How does a small protein grip a surface made largely of loops? The site here, on an SseB protein N-terminal domain-containing protein from Micromonosporaceae, mixes glycine-rich stretches and polar side chains with a few hydrophobic groups. A partner has to cover the greasy patches without leaving buried polar atoms short of hydrogen bonds.

The target sequence is: MSDSPLSDALAAYAGNRTDENWARFVAVFRNSIVGAVGAGPVSGGRSGAGFGVGRTTHGDGLPRILTFADPPVYARTFGQHFTVGVPGSVLLEMAAGDPDCAGILVNSATSETSVVITREAAEAALD

The starting design, an 80-residue minibinder, is: SNLYLELFVPREIFEDAVEFGELGEFMDALGEILEEGDAVVFIELTKDGLIIRFRNITKEQKEELKKEYEKLIKKVRKRQ

The two are predicted to dock like this:
């Protein structure tokens, strides 16, 4: 039994990259509260003026939303003020709706890997 | 008021701060400085380091943010 269904689904896809495991990973992502790096000092996860999510260009230089599948990683790295829980469906909408966003990078410390949800895949996941 | 600031944490300092649990402490100190007001923060992790941009901050907040950044840099340099 795992404390992170999203981390488990990510690990399953990373270990066996089938369409079935991908679809399951994306479905779990959409239905999860996902760790992200929030902008704004008032409260994480709440809407307000100037609030957004952090990005990364670390891999290939393309900007992606920086997210985490397991809570210890994002709390240790970015502190509690900027670590927020965001519904996966909202993150998919953010990526799909921003032409300057290449997608979402989903990190997992548990599986020591990451997976990219491309902007196109985010669009597909939203119906 | 309504000032701008960009902080850049070089990759080696970022990695050291993460390893020792000090990046989170640094980020939380920044959050406390910005708790009041309407600051807009942008955070980007690049291959060269962590970029943090602040908009709509006061002069006092800007000076406090710079001071926290200098404390982080000094703390990491003392270990290297």
């Amino acid at each position: 039994m795992s404390d992170s269904p999203l981390s488990d689904a990510l690990a399953a896809y990373a270990g066996n990259r089938t369409d079935e495991n991908w679809a399951r990973f994306v479905a779990v992502f959409r239905n999860s509260i996902v760790g992200a790096v929030g902008a704004g000092p008032v409260s994480g996860g709440r809407s307000g003026a100037g609030f957004g999510v952090g990005r990364t260009t670390h891999g290939d230089g393309l900007p992606r939303i920086l997210t985490f599948a397991d809570p210890p990683v994002y709390a240790r790295t970015f502190g509690q003020h900027f670590t927020v829980g965001v519904p996966g469906s909202v993150l998919l909408e953010m990526a799909a709706g921003d032409p300057d966003c290449a997608g979402i990078l989903v990190n997992s410390a548990t599986s020591e890997t990451s997976v990219v949800i491309t902007r196109e895949a985010a669009e597909a996941a939203l119906d | 008021s309504n000032l701008y600031l960009e902080l850049f944490v070089p990759r080696e300092i970022f990695e050291d701060a993460v390893e020792f649990g000090e990046l989170g402490e640094f980020m939380d100190a920044l959050g406390e400085i910005l708790e009041e007001g309407d600051a807009v923060v942008f955070i980007e992790l690049t291959k060269d380091g962590l970029i943090i941009r602040f908009r709509n901050i006061t002069k006092e907040q800007k000076e406090e943010l710079k001071k926290e950044y200098e404390k982080l840099i000094k703390k990491v340099r003392k270990r290297q």

All structures and binding outcomes here are computed predictions, not laboratory measurements.

The binder starts with its second helix lying against target residues T77 to F82, while its second strand forms backbone hydrogen bonds with the target's R55 and T57. Each candidate adds mutations to the template, the best design so far, and is compared with it. Mutations always refer to the binder.

What do F14L and V18A, both in the first helix, do to the starting design? The candidate is expected to be a weaker binder. Neither F14 nor L14 holds a steady target contact, and A18 loses the faint touch that V18 has with the target's T77. Shrinking both side chains may loosen the helix's support, but the contacts explain little.

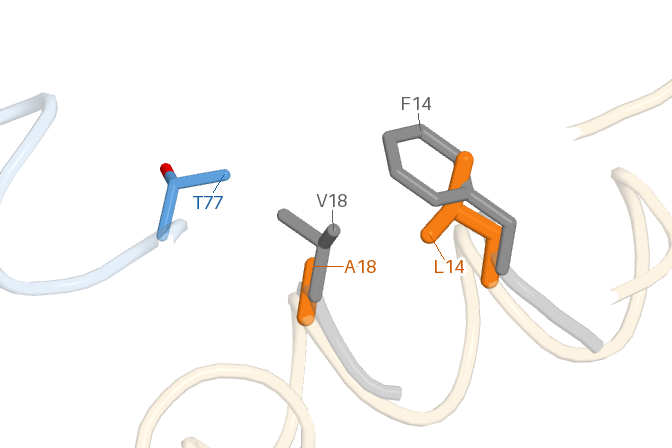
V18A and F14L near target T77, with old side chains in gray, new ones in orange and target residues in blue. Throughout, dashed lines are the polar contacts of just the one model drawn; the description keeps to bonds found in a majority of the models.

How does D28N, in the second helix, fare? A weaker binder is predicted. D28 rests against the target's G79 and hydrogen-bonds to the backbone of Q80 and H81, as well as to the H81 side chain. With asparagine, the complex cannot be placed reliably. The two residues are nearly the same size, so the aspartate's charge and accepting oxygens probably matter.

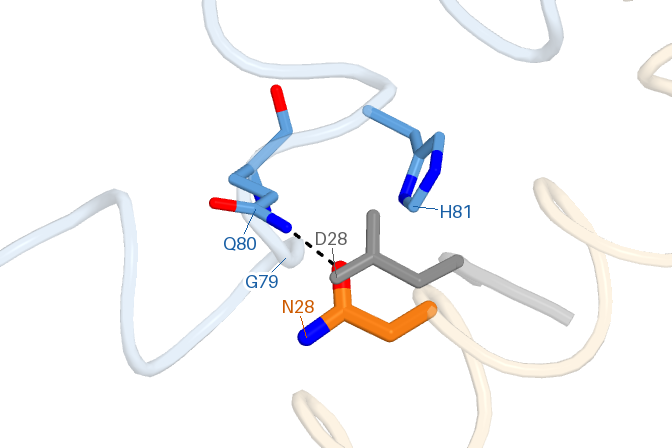
D28N beside target G79, Q80 and H81.

What follows from E44S and L45F in the second strand? Together they are expected to make a weaker binder. In the template, E44 hydrogen-bonds to the target's T57, while L45 lies against T56 and L66 and bonds through its backbone to R55, T56 and T57. The candidate has no dependable bound arrangement, and either the shorter serine or the bulkier ring could be responsible.

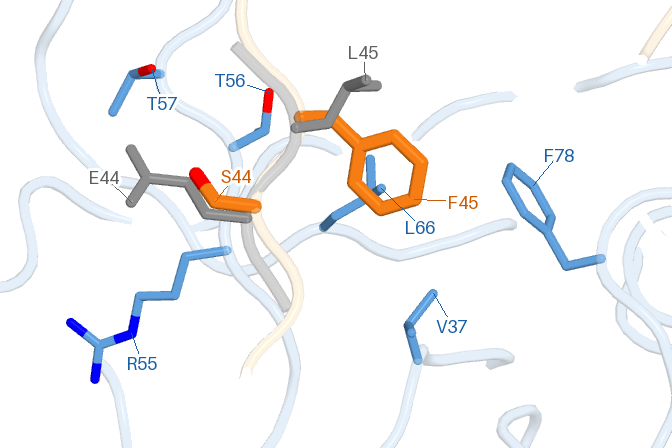
L45F and E44S with target R55, T56, T57 and L66.

And D28P in the second helix, paired with E35V in the following loop? The prediction is a far weaker binder, with no trustworthy placement on the target. Proline cannot supply the side-chain hydrogen bonds of D28 and tends to distort a helix. It is the likelier cause, since E35 has no steady target contact here, though the pair is not separated.

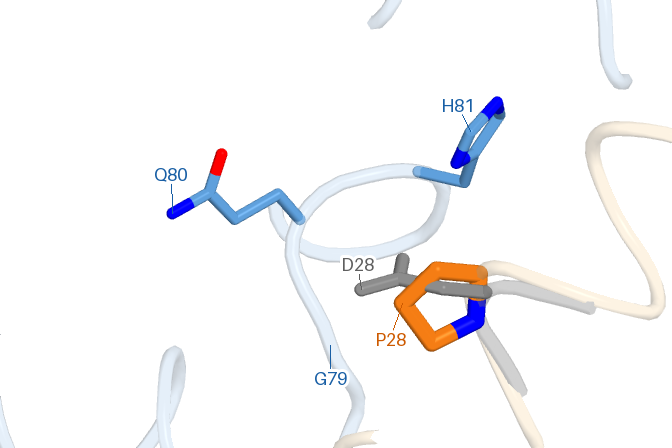
D28P, laid onto the earlier design's pose, near target G79, Q80 and H81.

What happens with F20Q in the first helix and G31T in the second? This candidate is expected to be a far weaker binder, and its position is uncertain. F20 makes no lasting target contact, while G31 just grazes the target's P41, H81 and F82. Threonine may crowd that close approach, or losing the phenylalanine may unsettle the binder's own fold.

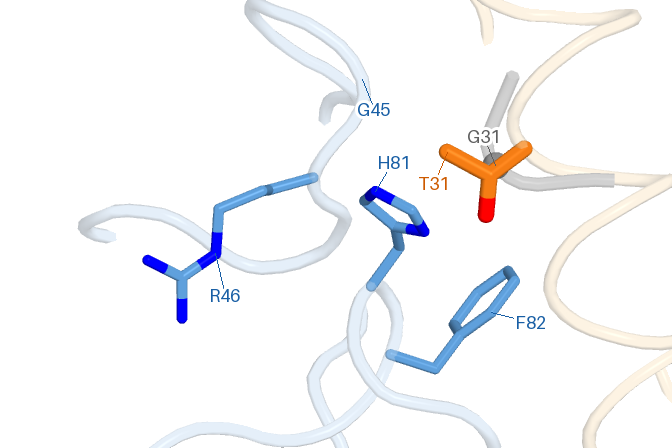
G31T among target G45, R46, H81 and F82.

Where do F14V in the first helix and V40L in the second strand lead? They lead to a weaker predicted binder. V40 sits against the target's G50, whereas F14 has no steady partner across the interface. No reliable complex emerges, so the contacts offer no explanation, although valine generally suits a strand and leucine a helix.

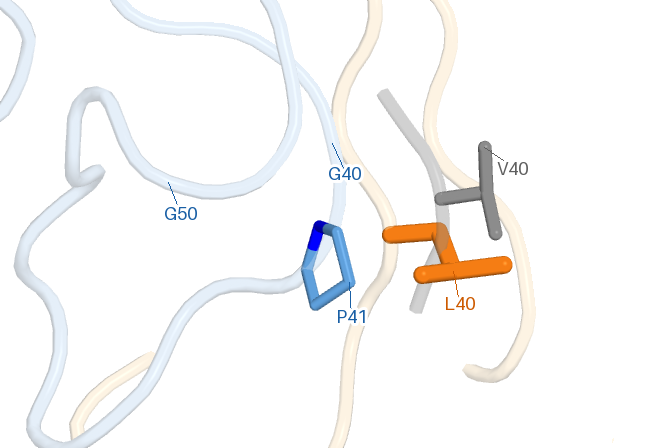
V40L near target G40, P41 and G50.

What does L23M do in the second helix? It is expected to give a stronger binder, which becomes the template. L23 presses on the target's T77, while M23 only brushes R76 and T77, but the binder's F14 now settles against T77. The flexible, unbranched methionine may let neighboring side chains fit better around that threonine.

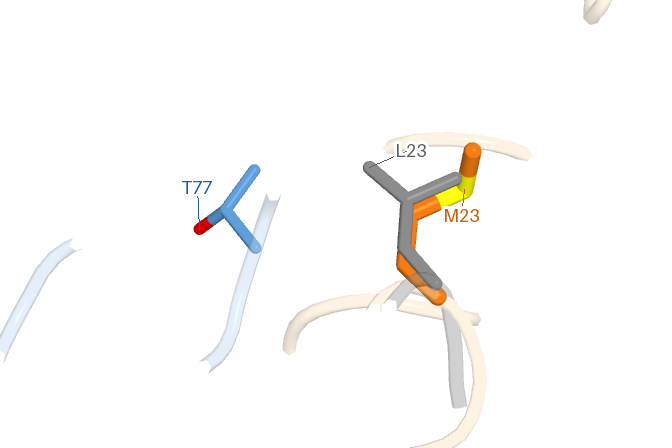
L23M next to target T77.

How do G24Q in the second helix and K47Q in a loop compare? A weaker binder is the expected result. Q24 keeps the glycine's backbone hydrogen bond to the target's R76 and adds contact with A75 and R76, while Q47 lies more firmly on H58 than lysine does. However, the binder's D28 loses its contact with G79 and its bond to the H81 backbone. The new contacts may come at the cost of more valuable ones.

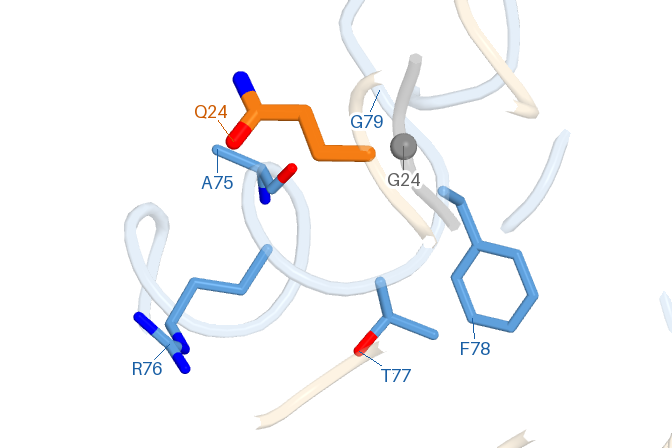
G24Q alongside target residues A75 to G79.

Does M27L, also in the second helix, change the picture? It does, toward a weaker predicted binder. Both side chains nestle against the target's F78 and F82, but the binder's V18 loses the contact it has with T77 in the template. Branched leucine may fit these rings differently enough to shift the neighboring helix.

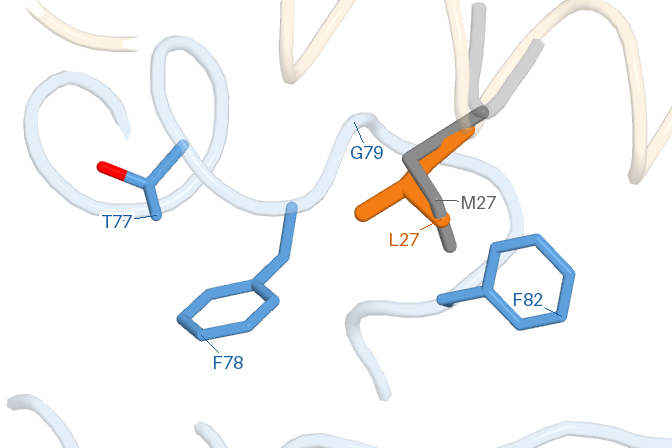
M27L with target T77, F78, G79 and F82.

What comes of V18R in the first helix with V41M in the second strand? The pair is expected to make a stronger binder, and both mutations enter the template. R18 keeps the contact with the target's T77. Position 41 trades contact with the target's A39 for contact with F82 and a backbone hydrogen bond to G40, while the binder's I43 moves from F82 to F78. Methionine's reach may improve this hydrophobic cluster, though arginine could also contribute.

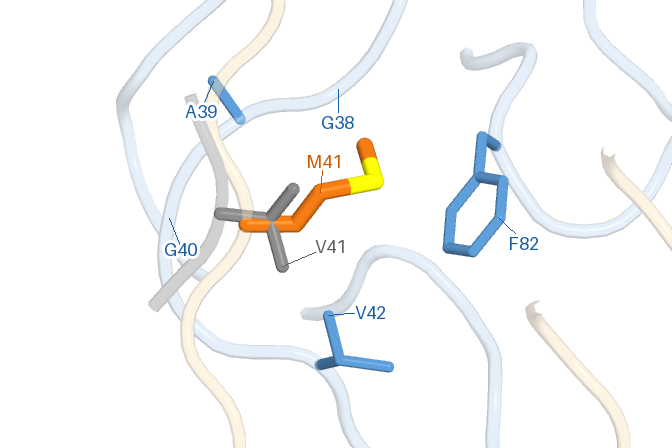
V41M near target G38, A39, G40, V42 and F82.

What about G24N in the second helix with I43K in the second strand? The candidate is predicted to be a far weaker binder, with no dependable bound position. G24 bonds to the backbone of the target's R76, and I43 fits against V37, G54 and F78 while pairing with the R55 backbone. Burying a lysine charge there is probably costly, although asparagine's share is unknown.

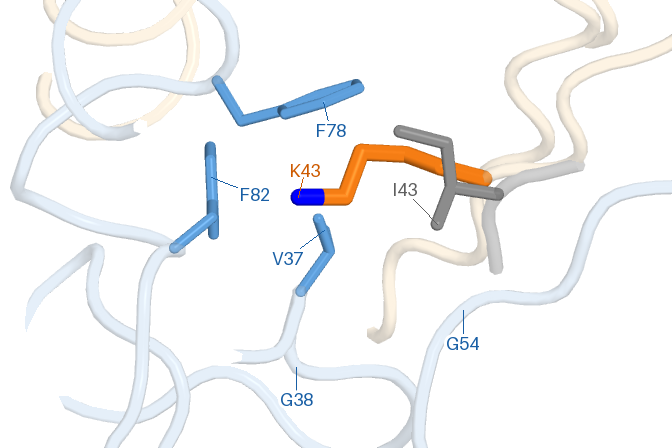
I43K, laid onto the earlier design's pose, among target V37, G54, F78 and F82.

How does M41A, in the second strand, turn out? It yields what is expected to be a weaker binder. Alanine still touches the target's F82, but the backbone bond to G40 disappears. The binder's A39 also loses its backbone bond to V42, E35 leaves G44, and D28 loses a hydrogen bond to H81. New contacts from D28 to Q80 and I43 to F82 apparently do not compensate, suggesting that methionine helps seat this whole edge.

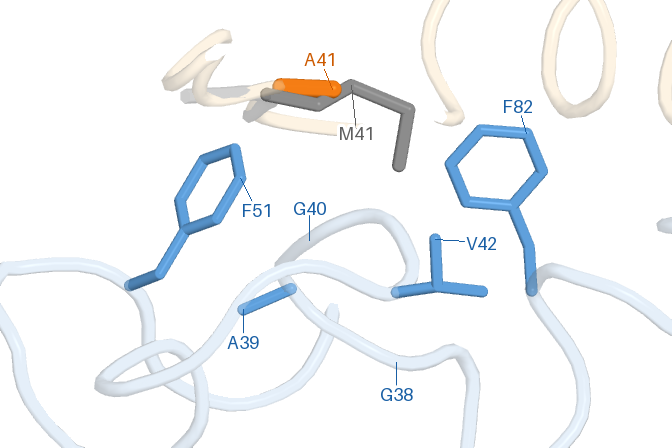
M41A with target G38, A39, G40, V42 and F82.

What is the effect of E44P, further along that strand? A far weaker binder is predicted, and its placement is unreliable. Proline cannot make the glutamate's hydrogen bond to the target's T57. Its ring also removes a backbone NH and constrains the chain between the binder's I43 and L45, which probably disturbs their pairing with the target.

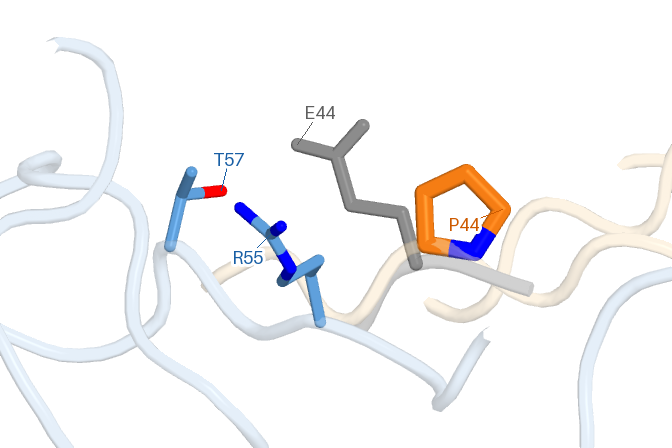
E44P, laid onto the earlier design's pose, beside target R55 and T57.

How do L34G in the second helix and L45F in the second strand fare? The expectation is a weaker binder. Position 34 only skims the target's loop around V42 either way. F45 keeps leucine's backbone bonds and T56 contact, but exchanges L66 for H58, A109 and T110. Elsewhere, some loop contacts form, while the binder's D28 loses contact and a hydrogen bond with H81. The ring can evidently fit, though perhaps less well, and glycine may destabilize the helix.

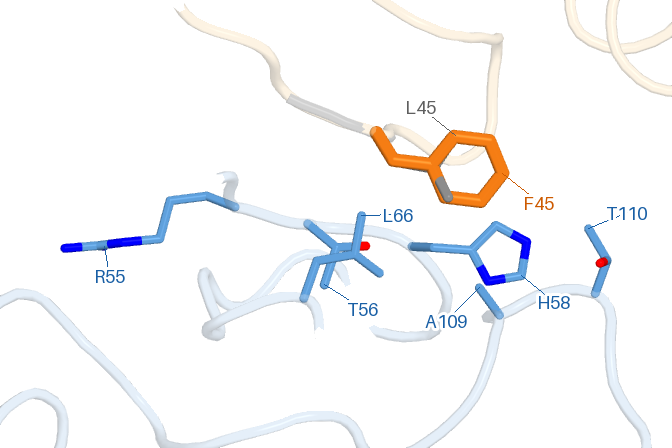
L45F among target T56, H58, L66, A109 and T110.

What does G21F do in the loop between the helices? This mutation is expected to produce a weaker binder. Glycine hardly reaches the target's R76, whereas phenylalanine lies against it, so the contacts do not explain the loss. The turn may need a backbone shape that glycine adopts more easily.

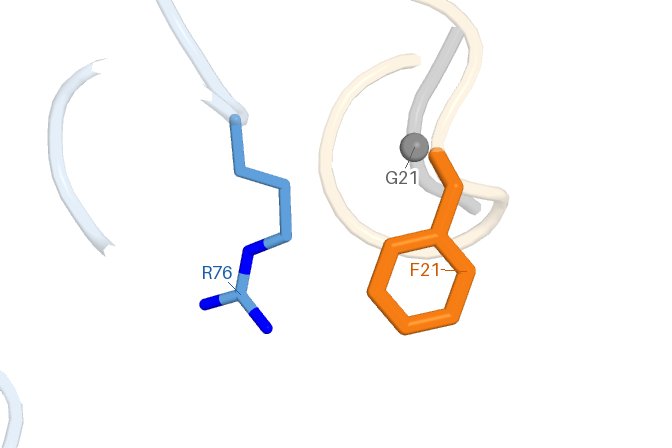
G21F beside target R76.

And L34M in the second helix, with A39L in the loop after it? Together they give a far weaker predicted binder. M34 reaches the target's F82 instead of skimming V42, G44 and G45. L39 loses alanine's backbone hydrogen bond to the target's V42 and only grazes G40 and P41. A larger side chain at either position may pry the two loops apart.

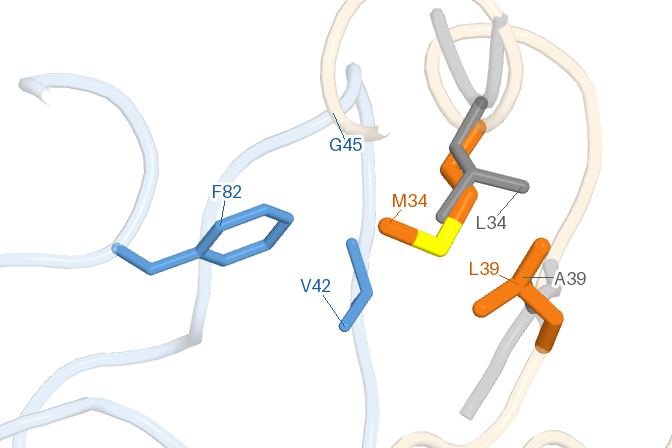
A39L and L34M near target V42, G45 and F82.

What results from R18K in the first helix and V40H in the second strand? The candidate is expected to be a stronger binder and takes over as the template. K18 rests on the target's T77, as arginine does. H40 extends valine's contact with the target's G40 to P41, and the binder's L34 now sits firmly against V42. A flat ring may suit this glycine-proline surface, but neither mutation is tested alone.

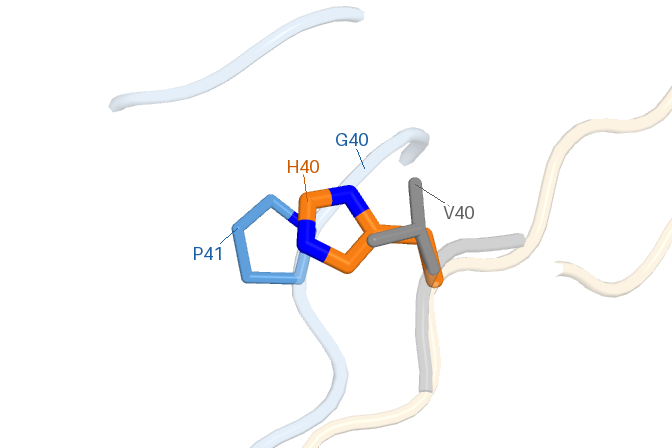
V40H against target G40 and P41.

How do M41N and E44N, both in the second strand, compare? They are predicted to make a weaker binder. N41 retains the target's F82 contact and G40 backbone pairing, touches A39 and V42, and adds hydrogen bonds to G38, G40 and S47. N44 bonds to the T57 backbone in place of glutamate's bond to that residue, and the binder's I43 loses F78. The added polar bonds may not repay the cost of stripping water from asparagine, though either mutation could be at fault.

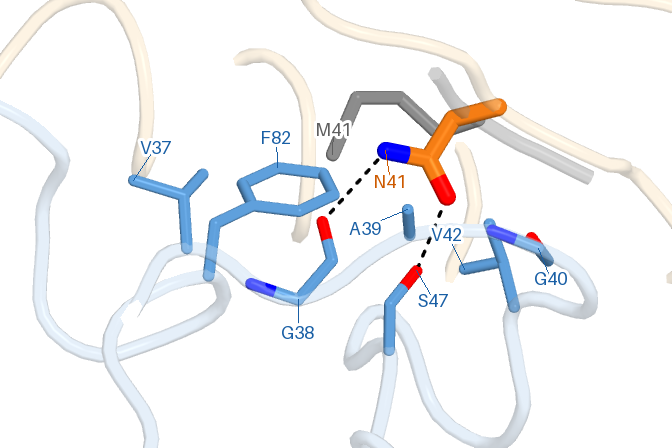
M41N with target G38, A39, G40, S47 and F82.

The best design overall carries V18K, L23M, V40H and V41M relative to the start. It is expected to be a far stronger binder than the starting design, and its interface is predicted with confidence.

Its sequence is: SNLYLELFVPREIFEDAKEFGEMGEFMDALGEILEEGDAHMFIELTKDGLIIRFRNITKEQKEELKKEYEKLIKKVRKRQ

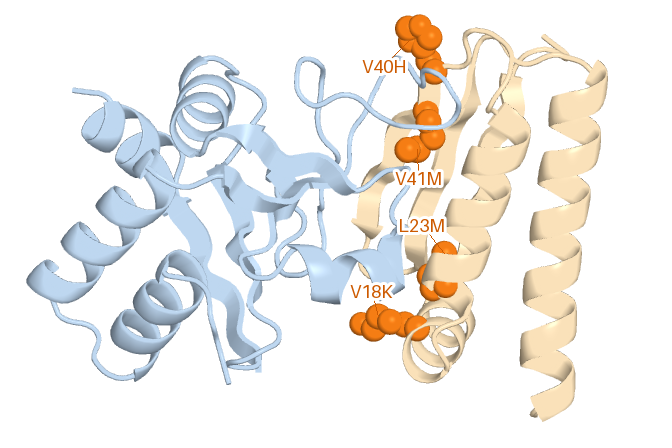
The final complex, with the target in pale blue, the binder in pale orange and side chains that differ from the start as orange spheres.

So what does this target want? The predictions favor a hydrophobic center, with the binder's M27, M41, I43 and L50 covering the target's F78 and F82. Methionine is preferred over leucine at 23 and 27, and over alanine at 41. The binder's F14, K18 and M23 gather around the target's T77, and histidine at 40 covers G40 and P41.

Around that center, the predictions favor well-placed hydrogen bonds. Aspartate at binder position 28 holds the target's Q80 and H81, and glutamate at 44 meets T57. The backbones of binder residues 39 and 41 pair with the target's V42 and G40, and those of 43 and 45 with the stretch from R55 to H58, where L45 also reaches L66.

They argue against proline at 44, asparagine at 28 and phenylalanine at 21. Less certainly, since these mutations come in pairs, they also disfavor proline at 28, a charge at 43 and added bulk at 24, 31, 39 or 45. Extra contact alone does not predict stronger binding here, especially when existing hydrogen bonds or hydrophobic contacts are lost along the way.